The target is an SCP2 domain-containing protein from Methanomicrobia: METLRGLLDEIVVEAERKVEQELSGPAGAIKALFYNLLMPLVLNFQTETECYHFHFLRGGSISLQPGLHEDPDVIVRGEHAEILYLLRNRDAARFKHDEQTGKIRIIPRSFRGSQAVMKLRDLFL

The starting binder is an antibody Fv: VH: EVQLVQSGAEVKKPGSSVKVSCKASGGPFFFNLYSWVRQAPGQGLEWMGGIMLIFDIINYAQKFQGRVTITADESTSTAYMELSSLRSEDTAVYYCARRSADTDALDSWGQGTLVTVSS VL: NFMLTQPHSVSESPGKTVTISCTRSSGSITDSHVYWYQQRPGSAPTTVIYRNRHRPSGVPDRFSGSIDSSSNSASLTISGLKTEDEADYYCQSVDYSVQELVFGGGTKLTVL

In silico complex, binder last:
Amino acid sequence: METLRGLLDEIVVEAERKVEQELSGPAGAIKALFYNLLMPLVLNFQTETECYHFHFLRGGSISLQPGLHEDPDVIVRGEHAEILYLLRNRDAARFKHDEQTGKIRIIPRSFRGSQAVMKLRDLFL
Amino acid sequence: EVQLVQSGAEVKKPGSSVKVSCKASGGPFFFNLYSWVRQAPGQGLEWMGGIMLIFDIINYAQKFQGRVTITADESTSTAYMELSSLRSEDTAVYYCARRSADTDALDSWGQGTLVTVSS
Amino acid sequence: NFMLTQPHSVSESPGKTVTISCTRSSGSITDSHVYWYQQRPGSAPTTVIYRNRHRPSGVPDRFSGSIDSSSNSASLTISGLKTEDEADYYCQSVDYSVQELVFGGGTKLTVL
Repeated sequence: METLRGLLDEIVVEAERKVEQELSGPAGAIKALFYNLLMPLVLNFQTETECYHFHFLRGGSISLQPGLHEDPDVIVRGEHAEILYLLRNRDAARFKHDEQTGKIRIIPRSFRGSQAVMKLRDLFL
Repeated sequence: EVQLVQSGAEVKKPGSSVKVSCKASGGPFFFNLYSWVRQAPGQGLEWMGGIMLIFDIINYAQKFQGRVTITADESTSTAYMELSSLRSEDTAVYYCARRSADTDALDSWGQGTLVTVSS
Repeated sequence: NFMLTQPHSVSESPGKTVTISCTRSSGSITDSHVYWYQQRPGSAPTTVIYRNRHRPSGVPDRFSGSIDSSSNSASLTISGLKTEDEADYYCQSVDYSVQELVFGGGTKLTVL
């Protein structure tokens, strides 16, 4: 049974791999330019029991730390049990439904956050 | 440090159009987000719209949709705002401003362009 | 779409503290960052607070910003008031649903 932290650590590894693939493929130089214009980016990941924050850095590195950052560009909020279910099953359709109904909330707080949300969904789910 | 220099004051008749220019220096024009903000005499600040060339973004405030056109010329590092069908209530100082990538604040402002609409 | 409401004017004596409020009409004040601008007569605005509470370089630490979720408002606080602080002050936020910048109506600060 994987913990939330363990699942998020796996997602960091996968997300870094996906970013590397995107930036080294066709049109990679253009994608790198857009990516780096949105970075650095801070994302708060919040449940009722556990909180983390991500730092997305220029060049594609991603770090994960416990607790909330004081000045995030994006907030992702959801119930702990539902988040665990979505991450364990990688259920993109259910995630999209939960976002539409407000069960999962994604709140951009900055210009770069608002642009990044549209692109980052495709990288992580 | 980005510096923004705007075109000079204009006097216009109702029903005409005005095009204000904003020349940027001291930074990469293609990568910056430029906004247009106006201020009628004795009134507050009012956002009109903005442009960012690299993302092919042009946004207009709903109030000005259909009357405002924002463009930019990368070769001259100049942004433009054109307001059509002018009315007396369009008399204002028109500012261009750069939105900082680091802070999202409007951190560099042009000197303002007074546009007077009178018959 | 939301509006930001500020008092029309505030006044206070040199050396005292003043607070200028900025109340959001719909949605949460915490949904997007709040920015504060100072404008002296005949001049373009300058930033005094960005992203709720941060000061740009050169802005004195007697300027501070805060958010109050319970009243759905942001505040600009100026302590140790100086006559040079006499200006108009605007709050600003962003409606990311329509990508529009939203300004408050402005507050004239008089230092008496």

The site combines a hydrophobic helical patch (L33, F34, L37, L38), a stretch from R105 to Q115 that includes F111, and an acidic loop (E70 to D73). Binder residues are marked VH or VL, unmarked residues belong to the target, and numbering is sequential along each chain. All structures, and the outcomes judged from their interfaces, are computed rather than measured.

The first substitution, VL Y96→N, replaces a CDR-L3 tyrosine that lies against P108, R109, S110, F111 and S114 and hydrogen-bonds to the F111 backbone. Benchmarked against the starting design, the variant ranks far lower for predicted binding. It cannot be placed reliably on the target; asparagine is probably too small to cover the same surface.

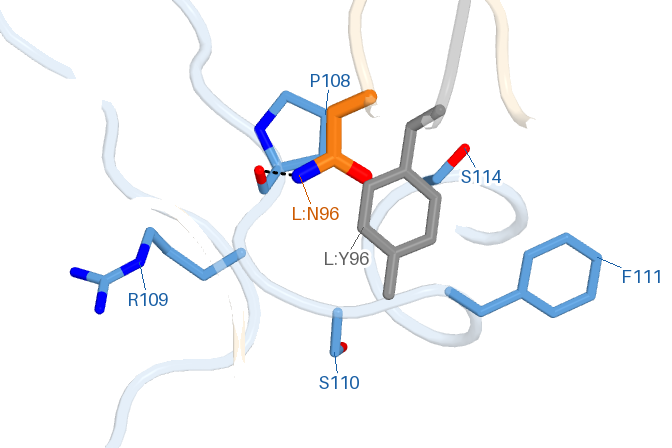
VL Y96→N beside P108 to F111 and S114, with the old side chain gray, the new one orange and target residues blue. Each close-up shows one of several predicted models, with close polar atoms joined by dashes; the text follows the consensus of the predictions, so the two can differ.

VH F55→V alters a CDR-H2 residue that contacts F34, L37, L38 and F111. Built from the starting design, this variant is predicted to be the weaker binder. Its placement is uncertain, but valine plausibly lacks the reach to span this hydrophobic patch.

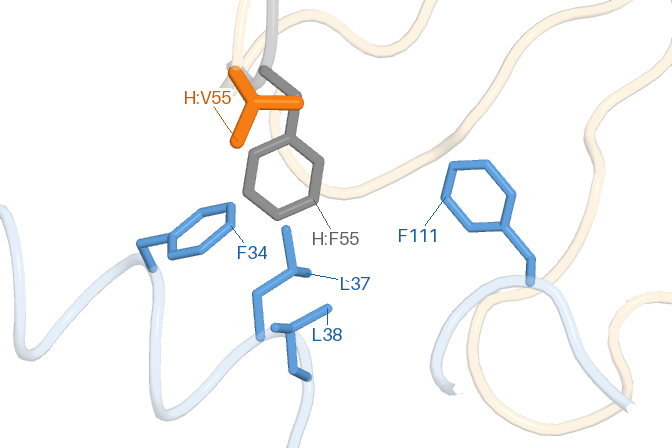
VH F55→V with F34, L37, L38 and F111.

VH D104→T changes a CDR-H3 aspartate that touches F111 and hydrogen-bonds to its backbone. When it is introduced, modelled binding is greatly weakened. No dependable complex emerges. The threonine hydroxyl may be a poor replacement for the carboxylate as a hydrogen-bond acceptor.

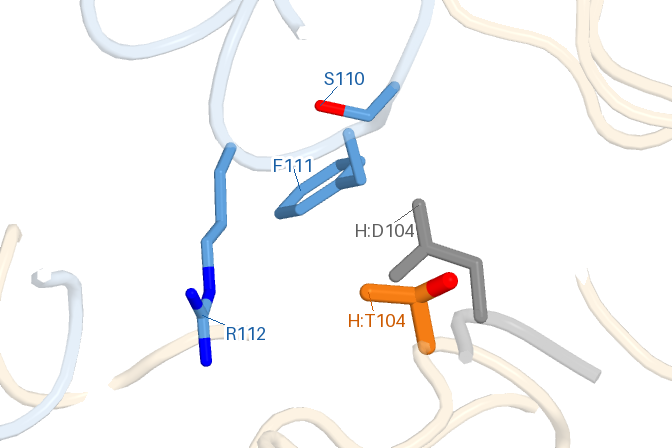
VH D104→T with S110, F111 and R112.

VH L33→V shortens a CDR-H1 side chain resting against F111. In comparison to the starting design, the variant shows a large loss of predicted affinity. Its contacts are unresolved, although a shorter, β-branched residue could leave a gap beside the F111 ring.

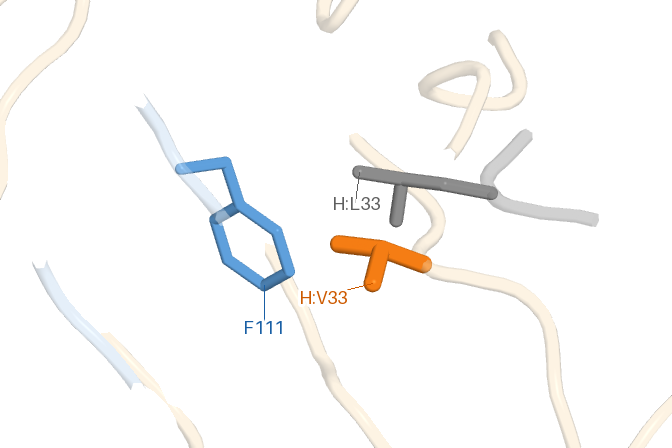
VH L33→V with F111.

VL T30→D adds a negative charge in CDR-L1, at a residue whose backbone hydrogen-bonds to R109. Against the starting design, the variant ranks higher for predicted binding and becomes the current lead. The backbone bond persists, while neighboring VL D31 gains a salt bridge with R105 and contact with I107. The benefit may therefore be indirect, arising from how the loop sits.

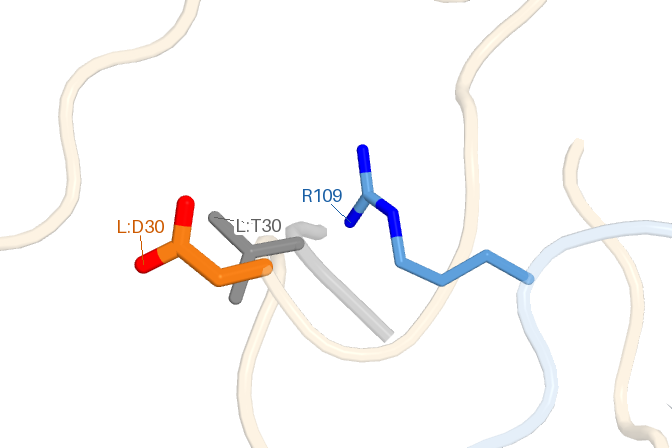
VL T30→D with R109.

VH R99→Y replaces a CDR-H3 arginine that only grazes F111. Built from the current lead, the variant is expected to be much the weaker binder. Its binding geometry is uncertain, and so light an original contact does not explain the size of the loss.

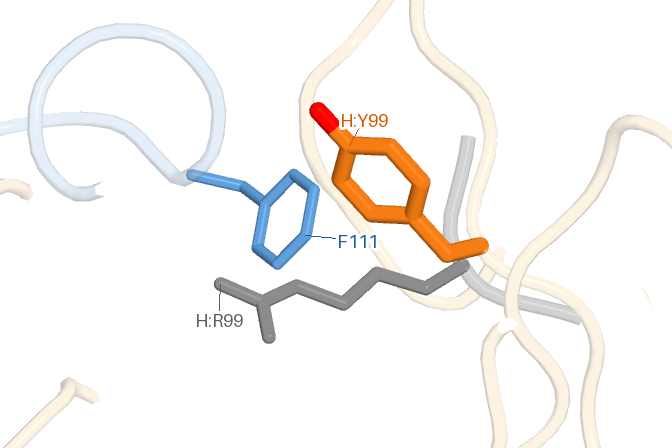
VH R99→Y with F111, overlaid on the earlier design's pose.

VH A101→L enlarges a CDR-H3 residue in marginal contact with R112. When it enters the current lead, predicted binding improves greatly, and the substitution is carried forward. The leucine lies against F111, probably burying more of the aromatic ring than alanine can.

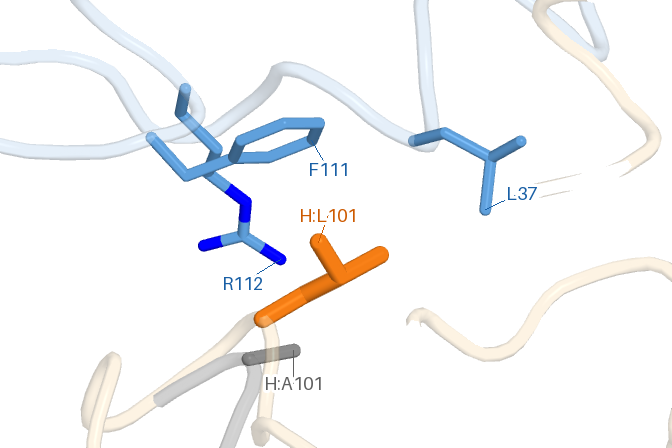
VH A101→L with L37, F111 and R112.

VL D31→E lengthens an acidic CDR-L1 residue that touches I107. Compared with the current lead, the variant shows essentially no change in computed affinity and is not retained. Glutamate contacts I107 and forms a salt bridge with R105. Aspartate makes that bridge in an earlier model, so the two acids appear interchangeable. An added contact between VH L101 and L37 brings no evident advantage.

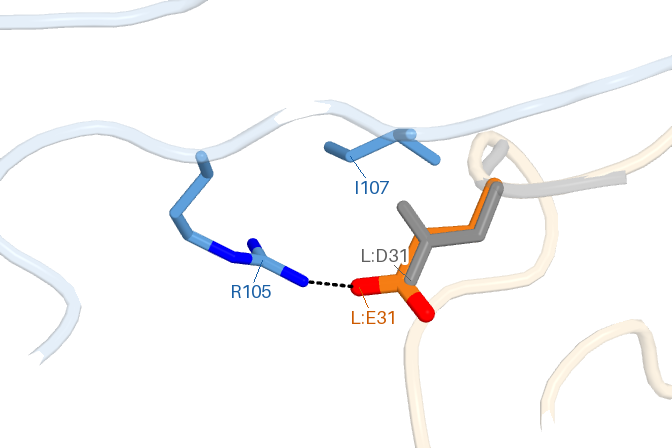
VL D31→E with R105 and I107.

VH D102→Q neutralizes a CDR-H3 residue salt-bridged to R112. Benchmarked against the current lead, the variant ranks about equally for predicted binding, and the aspartate stays. Glutamine only brushes R112, while VH I57 gains contact with Q115 and VH F55 loses contact with F111. The salt bridge may contribute little, or these shifts may offset one another.

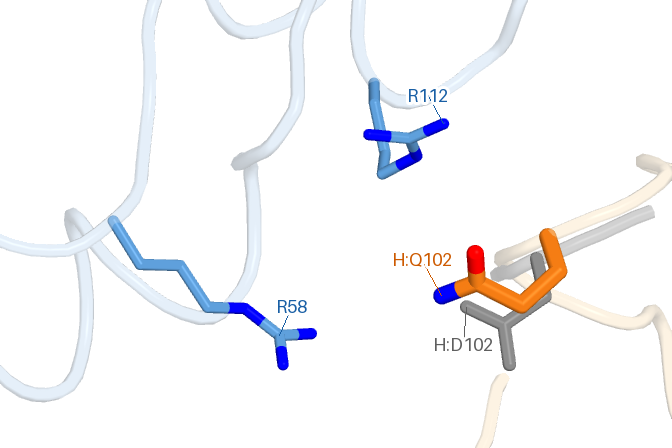
VH D102→Q with R58 and R112.

VL Y96→L puts an aliphatic residue in place of the tyrosine that covers P108 to F111 and S114. Derived from the current lead, this variant is predicted to be a far weaker binder. The model gives it no reliable position. Together with the asparagine result, this suggests that neither polarity nor hydrophobicity alone replaces a broad ring that also hydrogen-bonds to the target backbone.

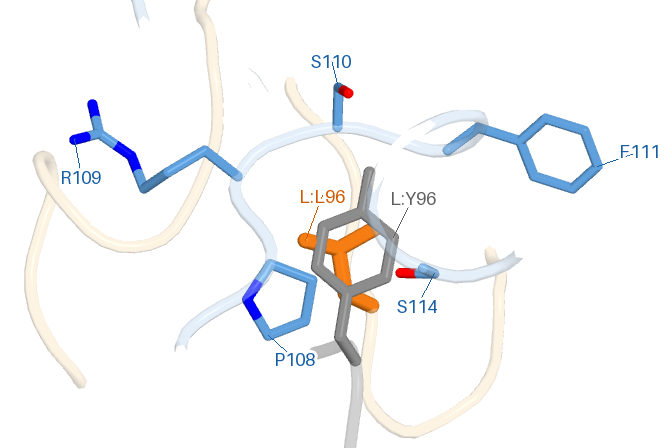
VL Y96→L with P108 to F111 and S114.

VL R53→G removes a CDR-L2 side chain that lies against E70 and forms a salt bridge with it. When it is introduced, modelled binding is essentially unchanged, and the current lead stands. Glycine makes no persistent target contact, while VL Q99 gains a hydrogen bond to S114. That bond may compensate, or the salt bridge may be worth little, as is common where water competes for charges.

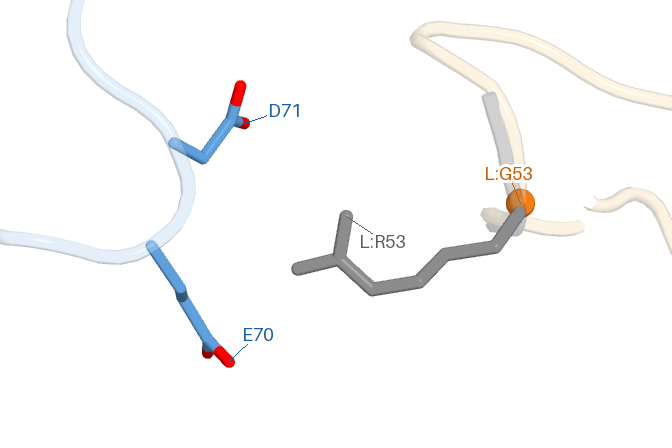
VL R53→G with E70 and D71.

VH L33→W exchanges the leucine beside F111 for a large aromatic residue. Relative to the current lead, the variant shows a loss of predicted affinity. Tryptophan still meets F111, but VH R99 no longer does, which suggests crowding. With valine also disfavored, this position seems to need a close match in size and shape.

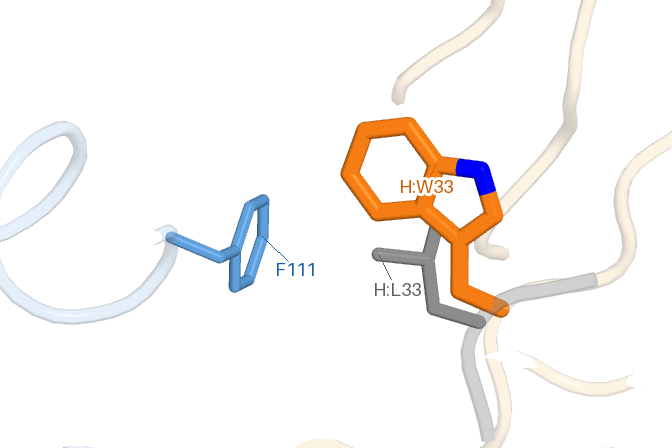
VH L33→W with F111.

VH R99→F replaces the arginine contacting F111 with a nonpolar ring. Against the current lead, the variant ranks lower for predicted binding. Phenylalanine also touches F111, so target contacts do not explain the decline. Since both aromatic replacements lose ground, arginine's charge or flexibility may help to organize CDR-H3.

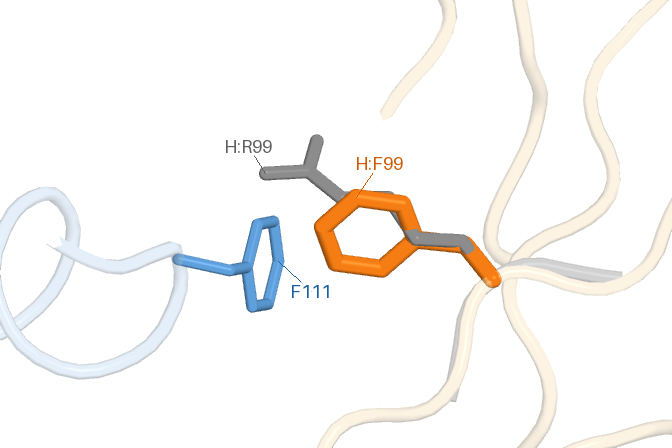
VH R99→F with F111.

VH D104→L replaces the aspartate that, in the current lead, touches S110 and F111 and hydrogen-bonds to the F111 backbone. The resulting variant is expected to be a much weaker binder. Its bound arrangement is unresolved. A leucine side chain cannot hydrogen-bond, and the similar result with threonine points to a need for the carboxylate.

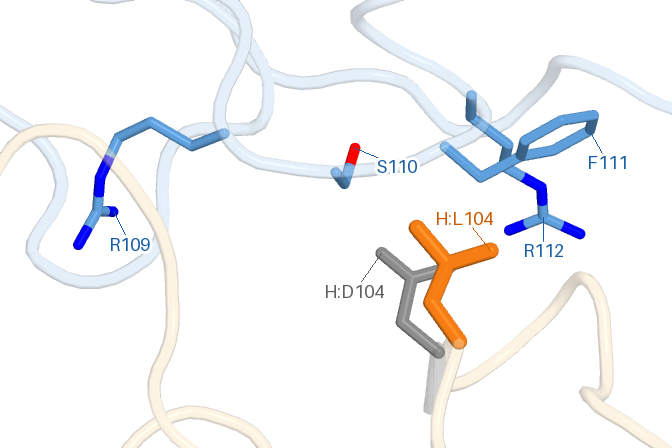
VH D104→L with R109 to R112, overlaid on the earlier design's pose.

VL H33→Y changes a CDR-L1 histidine that rests against R109 and hydrogen-bonds to its side chain and backbone. When it is introduced, predicted binding improves greatly, and the variant becomes the current lead. Tyrosine gives up those bonds but still contacts R109, and now lies against D71 and hydrogen-bonds to the backbones of D71 and P72. Its longer reach probably ties the two target loops together, outweighing the lost packing between VL R53 and E70.

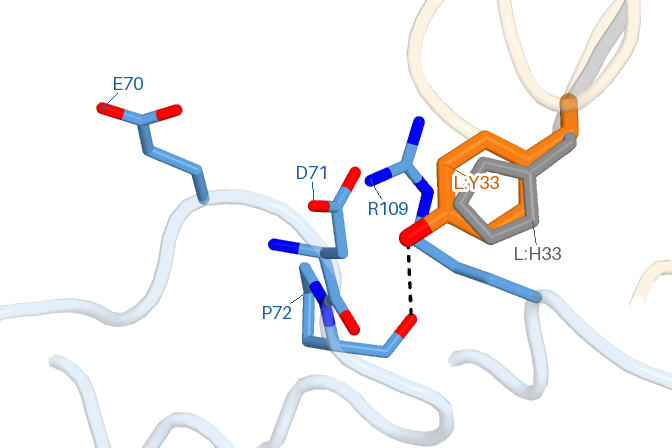
VL H33→Y with E70, D71, P72 and R109.

VH F55→L replaces the ring contacting F34, L37, L38 and F111. In comparison to the current lead, the variant shows no appreciable change in computed affinity and is not adopted. Leucine keeps these contacts except L38, and VH M52 gains contact with L37. Set beside the valine result, this suggests that hydrophobic reach matters more here than aromaticity.

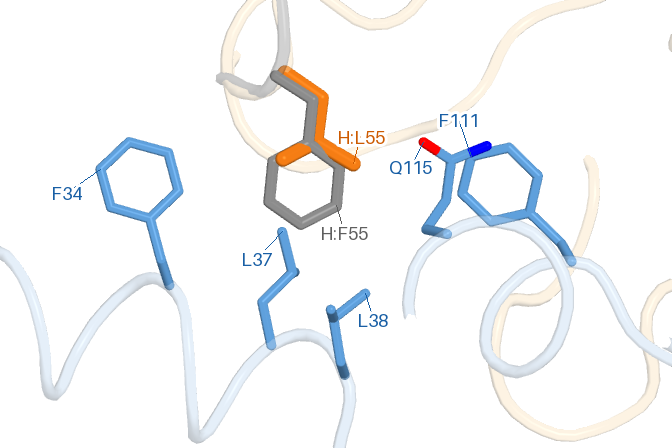
VH F55→L with F34, L37, L38, F111 and Q115.

The best design combines VL T30→D, VH A101→L and VL H33→Y. It ranks far above the starting design for predicted binding, and its interface is modelled with confidence.

Its sequence is: VH: EVQLVQSGAEVKKPGSSVKVSCKASGGPFFFNLYSWVRQAPGQGLEWMGGIMLIFDIINYAQKFQGRVTITADESTSTAYMELSSLRSEDTAVYYCARRSLDTDALDSWGQGTLVTVSS VL: NFMLTQPHSVSESPGKTVTISCTRSSGSIDDSYVYWYQQRPGSAPTTVIYRNRHRPSGVPDRFSGSIDSSSNSASLTISGLKTEDEADYYCQSVDYSVQELVFGGGTKLTVL

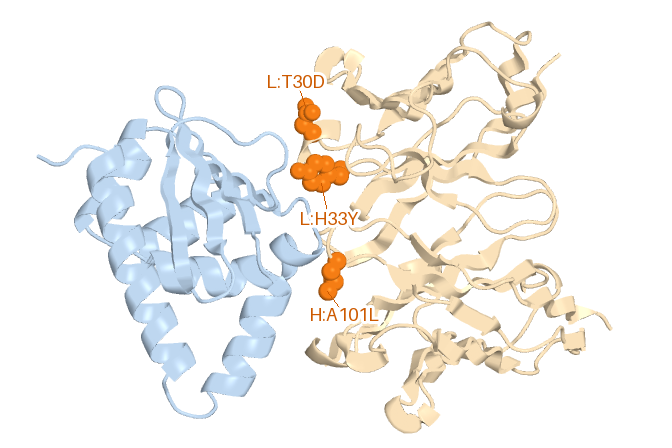
The final complex, with the target pale blue, the binder pale orange and side chains that differ from the start as orange spheres.

The predictions favor a binder that surrounds the F111 ring and hydrogen-bonds to its backbone. This calls for leucine-sized hydrophobes at VH 33 and VH 101, arginine at VH 99, aspartate at VH 104 and tyrosine at VL 96. At the helical patch, VH 55 needs a hydrophobe with the reach of phenylalanine or leucine. On the polar side, the models prefer tyrosine at VL 33, spanning R109 and the acidic loop's backbone, and aspartate at VL 30. The salt bridges from VH 102 and VL 53 appear individually dispensable, and either acid serves at VL 31. The changes to avoid are shortening VH 33 or VH 55 to valine, placing bulky aromatics at VH 33 or VH 99, and giving up the side chains that bond to the F111 backbone.